Side-chain changes in a minibinder against a bdelloid protein-tyrosine-phosphatase

An arginine in the phosphate-binding loop is the hallmark of the site addressed here, on a protein-tyrosine-phosphatase from Bdelloidea. All structures and outcomes below come from computed predictions, not from measurement.

Target sequence: MDNIIKTRLINELNANNEELKSLENLLKIQKEKSNKQMINNFEPSIIIEDFLYHGDLAHAIDINLLVDLNIKNIINLCDCQLDEQIKAIFNLLWIQNLEDDFHGNINKYFDQTNQFLFECKEKNEKVLVHCQAGISRSSSIVLAYLIRYNNLSLEKAYEYLLEKRPIAAPNCGFLIQLIRYEKEIKKSKSP

Starting binder, 64 residues: NERREIRKRIVRILMRALQEIFFELMKKAKSEEEREMIKAMLDYEKKKLYEYLKEKEKEEKKKE

Structure prediction before any mutation:
């Protein structure tokens, strides 16, 4: 891992050595998994059959595609608002003011997005989680769901996500925040 | 209208083509800093394409 990246994580996020080691493992997993696969980006990635779809802005603005897939719900992590037509058809959660950089405070949204996804699952309704490129912000939200509700460690969740969407790569700051979220979940389950 | 739908289809194709190109760039990146730059550039390009669609929609509404 680059010294420039390490310095930024220490200074901006107060990352410690344990967190940096965990991050290095996650980055290694991403490089190994992404190098082995071709991508198919015509359709959003199916993360959980009949429920969780992961994509980008091109998918989110393709109403016919979303209707054909029977997607009813959307989490929009872009800084841009989707058209009024999309808002009229789909149940939309828009997370605005979230930048895709180390400063982005994505961890404050995990509970909100996880609750939205939980409700979609309870209704047996499909949901698209997307950002601009479907790489960093949306991947982080999907990972937060997997570690919260699918009894996966972050490393296992990332391996699983990469099998479904090889392009997934949260920024290093978001990965640190996910490492911290996993630790919080483990503490809430411990006596 | 038909013209608007054609424009949307072309933009989606361009966004997908950019995604494929940038994924290959990510595989060849030599550092995490380069990977972060590639991701930011892809976000920027997709945002500009979507802004183009919104600008054309505004121009068409003014003519109506």

The binder meets the target with two helices, the second of which pairs D43 with that arginine, target R137. Each candidate is built on the running best, initially the starting binder, and compared with it. Residues belong to the binder unless marked as the target's.

(1) R12I/Q19I ranks far lower. In the starting first helix, R12 forms a salt bridge with target D62, while Q19 hydrogen-bonds to the backbone of target A133. The candidate cannot be placed reliably, and this pairing alone does not show which change is responsible.

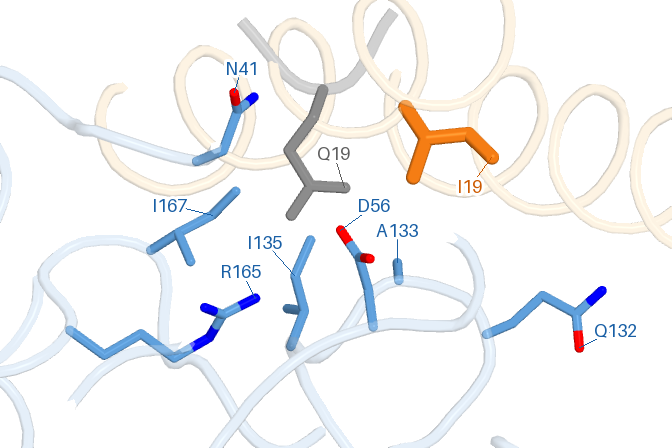
Q19I laid onto the earlier pose near target D56, A133 and I167, with the old side chain gray, the new one orange and target residues blue. Throughout, dashed lines are the polar contacts of just the one model drawn; the text follows the consensus of the predictions, so the two can differ.

(2) E32Q leaves the ranking about level. This second-helix position gives up a salt bridge with target K31, keeps its contact with target L27 and adds target I5 and C172. The extra packing may offset the lost charge pair. The change is not retained.

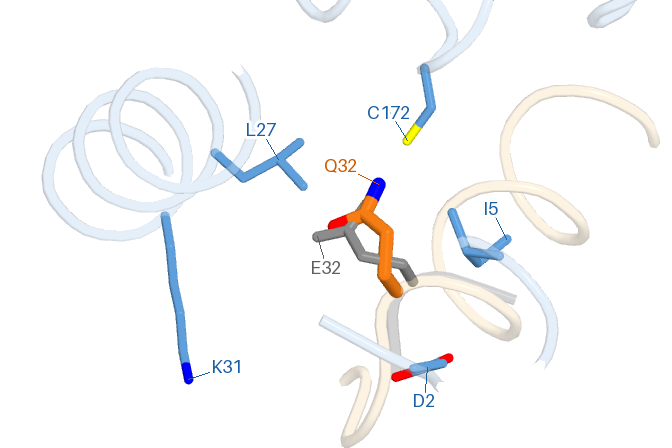
E32Q with target D2, I5, L27, K31 and C172.

(3) F23Y is a poorer predicted binder. On the first helix, phenylalanine rests against target S34, I39, P166 and I167, whereas tyrosine meets only target M38 and I167. The added hydroxyl may displace the ring from this largely nonpolar patch.

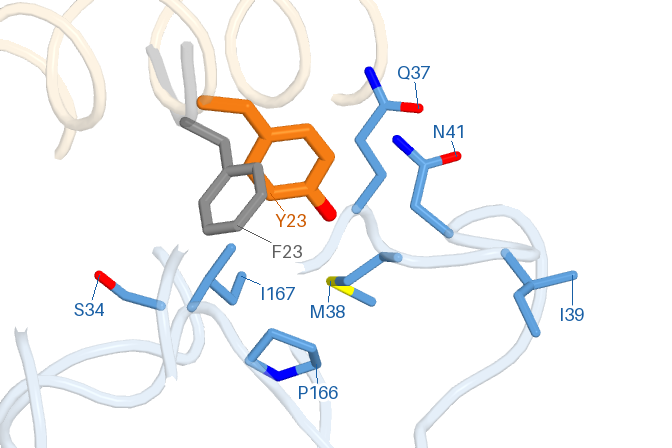
F23Y with target S34, M38, I39, P166 and I167.

(4) Q19F is much less likely to bind, by the model, and yields no dependable pose. Phenylalanine cannot reproduce glutamine's hydrogen bond to the backbone of target A133. Together with candidate 1, this suggests that the position suits a polar side chain better than a hydrophobic one.

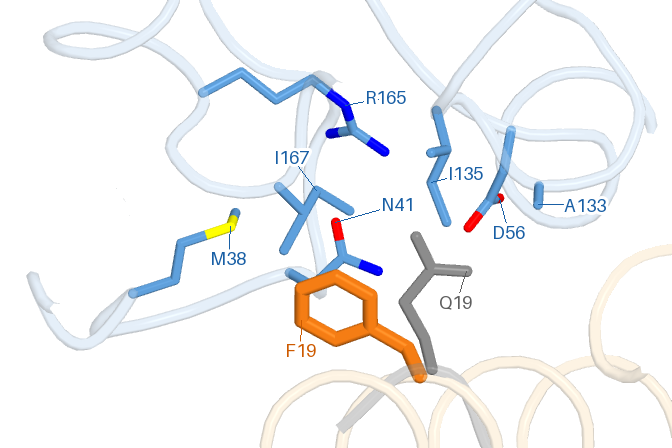
Q19F among target N41, D56, A133 and I167.

(5) E32A/L42F is predicted to diminish binding sharply. Alanine cannot keep the salt bridge to target K31, and phenylalanine may be too bulky where L42, on the second helix, meets target A133. With placement uncertain and neither change tested alone, the cause is unresolved.

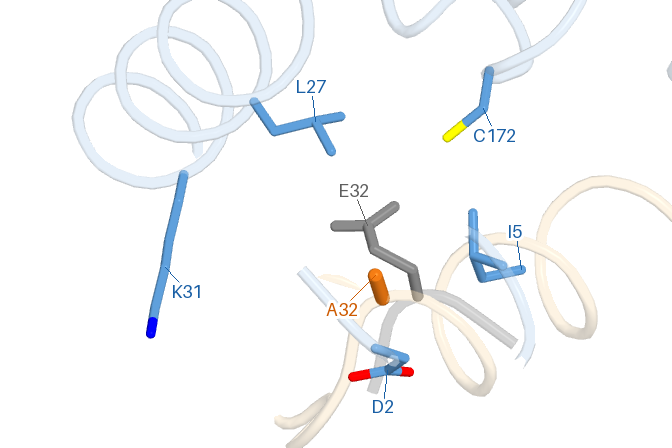
E32A near target I5, L27 and K31.

(6) R12Y is predicted to destabilize the complex. Arginine lies against target I61 and D62 and pairs with the latter's charge, while tyrosine merely grazes target A58. The rigid ring apparently cannot follow the same path across the surface.

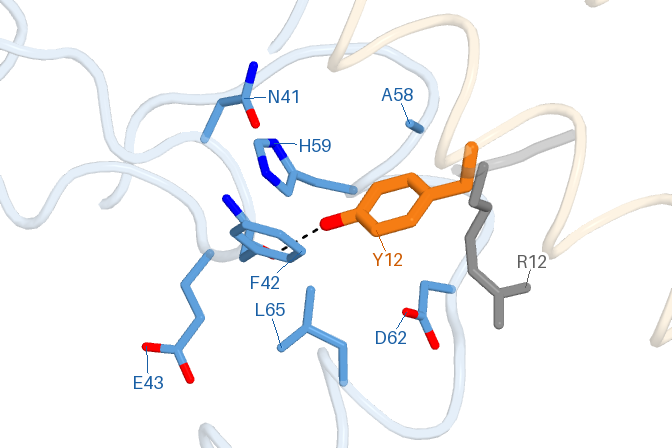
R12Y with target A58, H59, D62 and L65.

(7) R16H/F23G ranks about the same. Like arginine, H16 on the first helix engages target N41 and F42. G23 loses all the ring's packing, while M15 gains contact with target I61. The ring may be dispensable, although compensation between the changes cannot be excluded.

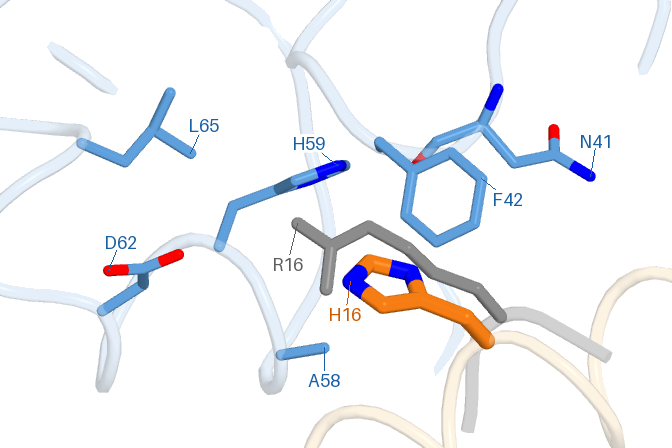
R16H beside target N41 and F42.

(8) With R12G, the binder ranks lower. Glycine abandons target I61 and D62, and Q19 loses its hydrogen bond to target A133. Lost packing is a plausible cause shared with R12Y, and glycine may also loosen the helix.

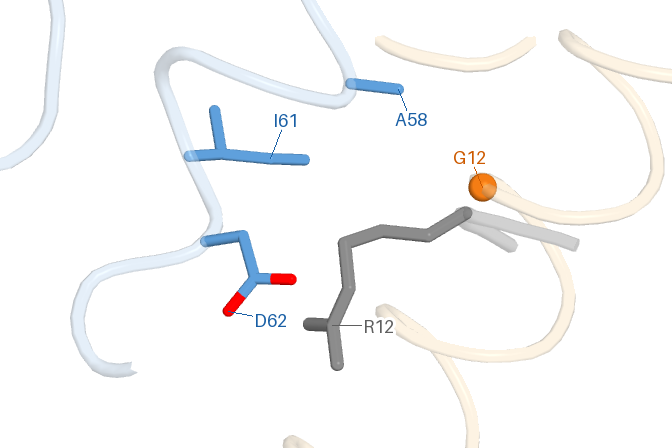
R12G facing target A58, I61 and D62.

(9) E20Q makes little difference to predicted binding. The first-helix glutamate only skims target I39 and N41. Glutamine sits more firmly against target I39, but this peripheral contact seems to add little.

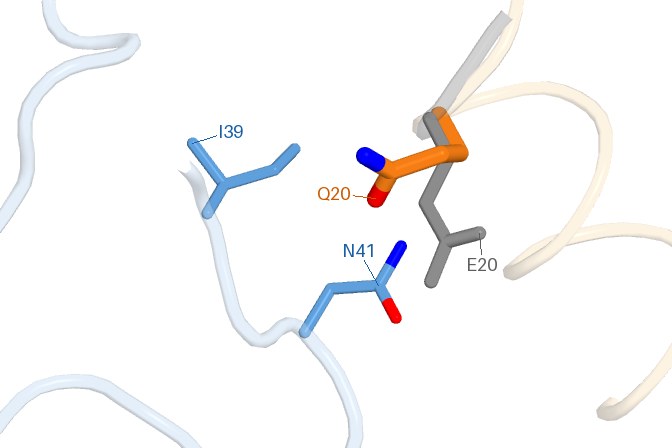
E20Q beside target I39 and N41.

(10) R12I/E32Q is a better predicted binder and becomes the running best. I12 gives up the salt bridge but still rests on target I61 and D62, and nearby K8 gains a hydrogen bond to the backbone of target I61. Q32 repeats its contacts from candidate 2. Since E32Q alone is neutral, the gain probably depends on I12, by itself or together with Q32. A compact hydrophobic side chain plausibly suits target I61, preserving the contact that tyrosine and glycine lose.

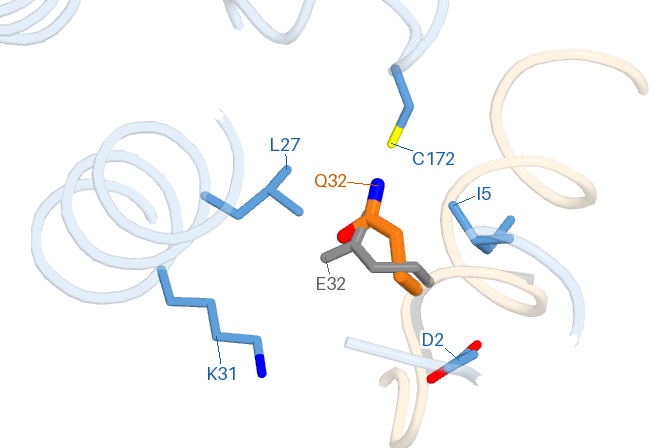
E32Q, one of the paired changes, with target D2, I5, L27, K31 and C172.

(11) R35Q has no clear effect on rank. In this background, both side chains only brush target Q30 from the second helix, so there appears to be little to lose or gain.

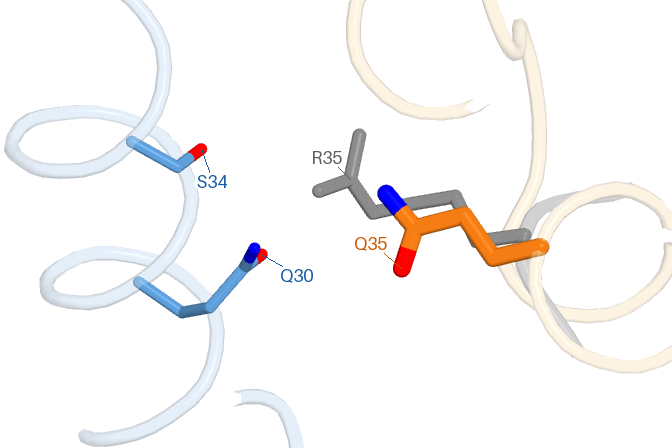
R35Q near target Q30 and S34.

(12) K27L is about as likely to bind, by the model. The first-helix lysine lies along target S34 and N35, which leucine scarcely reaches. That packing therefore seems to contribute little.

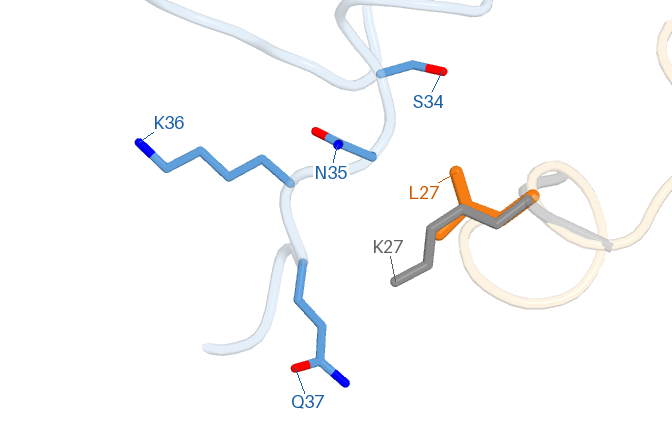
K27L with target S34, N35 and Q37.

(13) K46R is predicted to boost binding and is carried forward. From the second helix, arginine preserves lysine's salt bridge to target D56 and its contacts with target Q132 and A133. It adds packing against target D56 and a hydrogen bond to the backbone of target Q132. The broader side chain may fit this surface more closely.

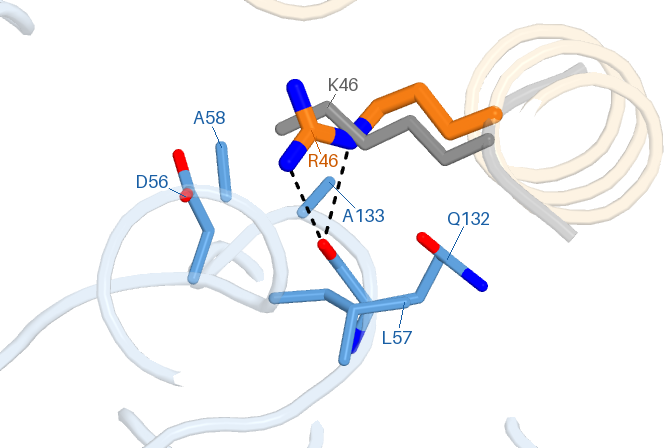
K46R with target D56, Q132 and A133.

(14) R46I ranks higher still and becomes the running best. Isoleucine forfeits both the salt bridge and the hydrogen bond, settling against target L57 and Q132. Elsewhere, Q19 gains a hydrogen bond to target N41, and F23 reaches target M38. Fit thus seems to matter more than charge at position 46: arginine may improve on lysine through added contact, while isoleucine finds a nonpolar partner without the cost of stripping water from a charged group.

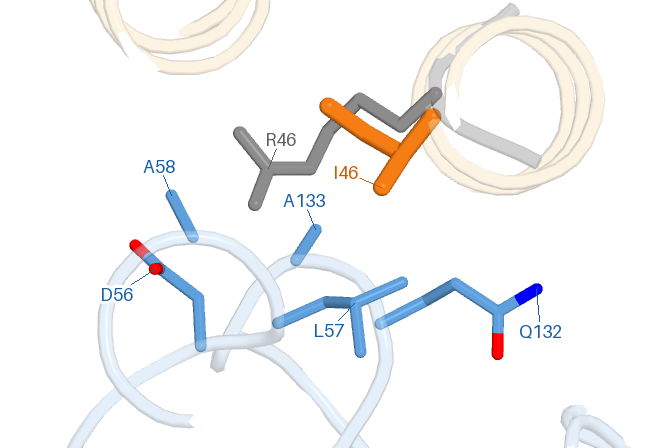
R46I with target D56, L57 and Q132.

(15) F23Q leaves predicted binding essentially unchanged. Of the ring's broad contact patch, glutamine keeps only target I167, while D43 gains a hydrogen bond to target Q132. The contacts do not explain why glutamine is tolerated here when tyrosine ranks lower.

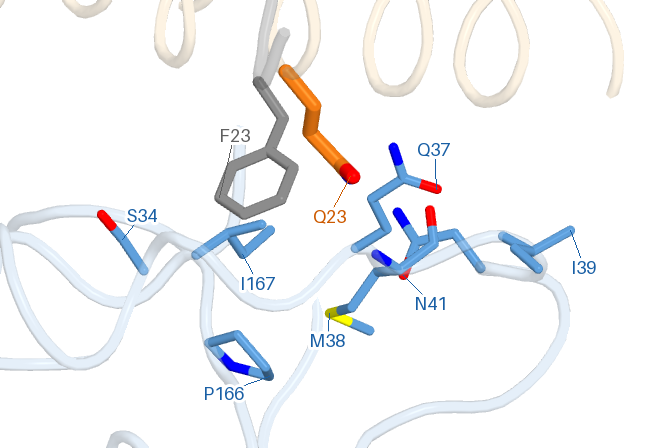
F23Q with target M38, I39, P166 and I167.

(16) R16H/L53M ranks level with the running best. H16 stays against target N41 but lacks arginine's contacts with target F42 and its salt bridge to target D62. On the second helix, M53 settles onto target I61, which leucine hardly reaches. The changes may cancel, or each may be minor.

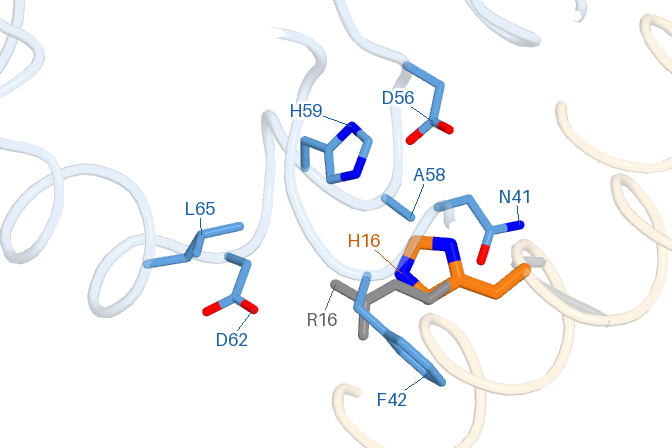
R16H with target N41, F42, A58 and D62.

(17) K27R is neither a better nor a poorer predicted binder. Arginine keeps the hydrogen bond to the backbone of target Q37 but leaves target N35, again suggesting a permissive position.

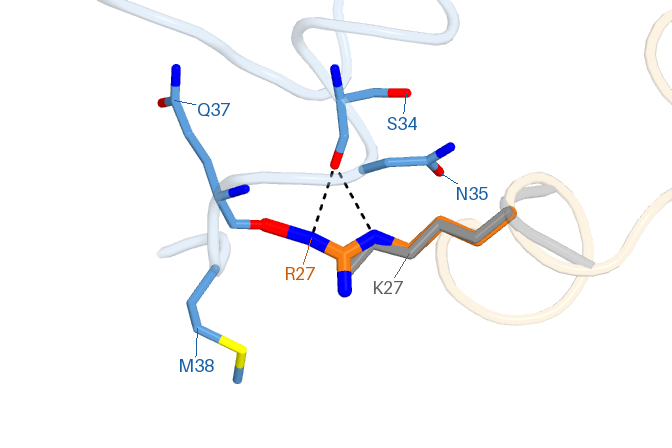
K27R near target N35, Q37 and M38.

(18) E20S leaves the ranking much as it is. Contact with target I39 gives way to a hydrogen bond from the short, polar serine to target N41, apparently an even exchange. The change is not retained.

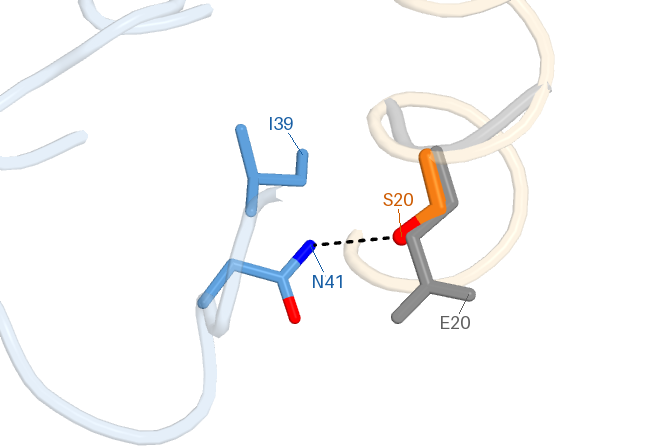
E20S beside target I39 and N41.

The best design overall is candidate 14, which carries R12I/E32Q/K46I relative to the start. It ranks far higher than the starting binder, and its interface is predicted with confidence.

Final sequence: NERREIRKRIVIILMRALQEIFFELMKKAKSQEEREMIKAMLDYEIKKLYEYLKEKEKEEKKKE

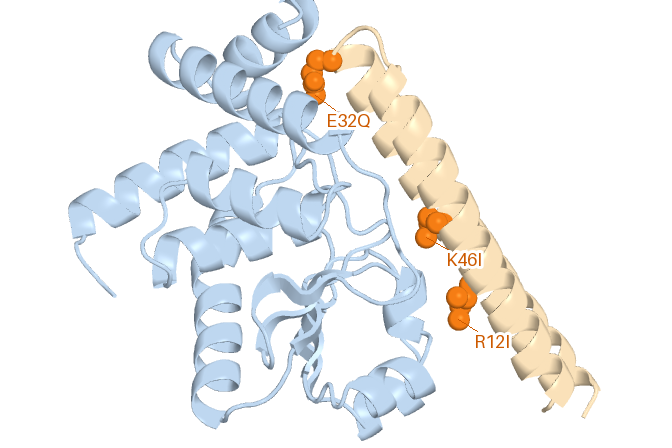
The final complex, with the target pale blue, the binder pale orange and the side chains changed by R12I/E32Q/K46I as orange spheres.

The predictions favor compact hydrophobic side chains facing the target stretch from L57 to D62: isoleucine at binder position 12 against target A58 and I61, and at position 46 against target L57. Neither position needs its original salt bridge. Position 19 appears to need a polar side chain, with glutamine hydrogen-bonding to target N41, D56 and the A133 backbone. Q32 fits against target I5, L27 and C172, though it brings no gain alone. The salt bridges from D43 to target R137 and from K47 to target D79 persist, as does the packing of Y50 against target L57, I61 and C80, but their importance is untested.

Positions 20, 27 and 35 accept the replacements tried, and position 16 accepts histidine in paired changes. The predictions disfavor tyrosine or glycine at 12, phenylalanine and probably isoleucine at 19, tyrosine at 23, and the combination E32A/L42F.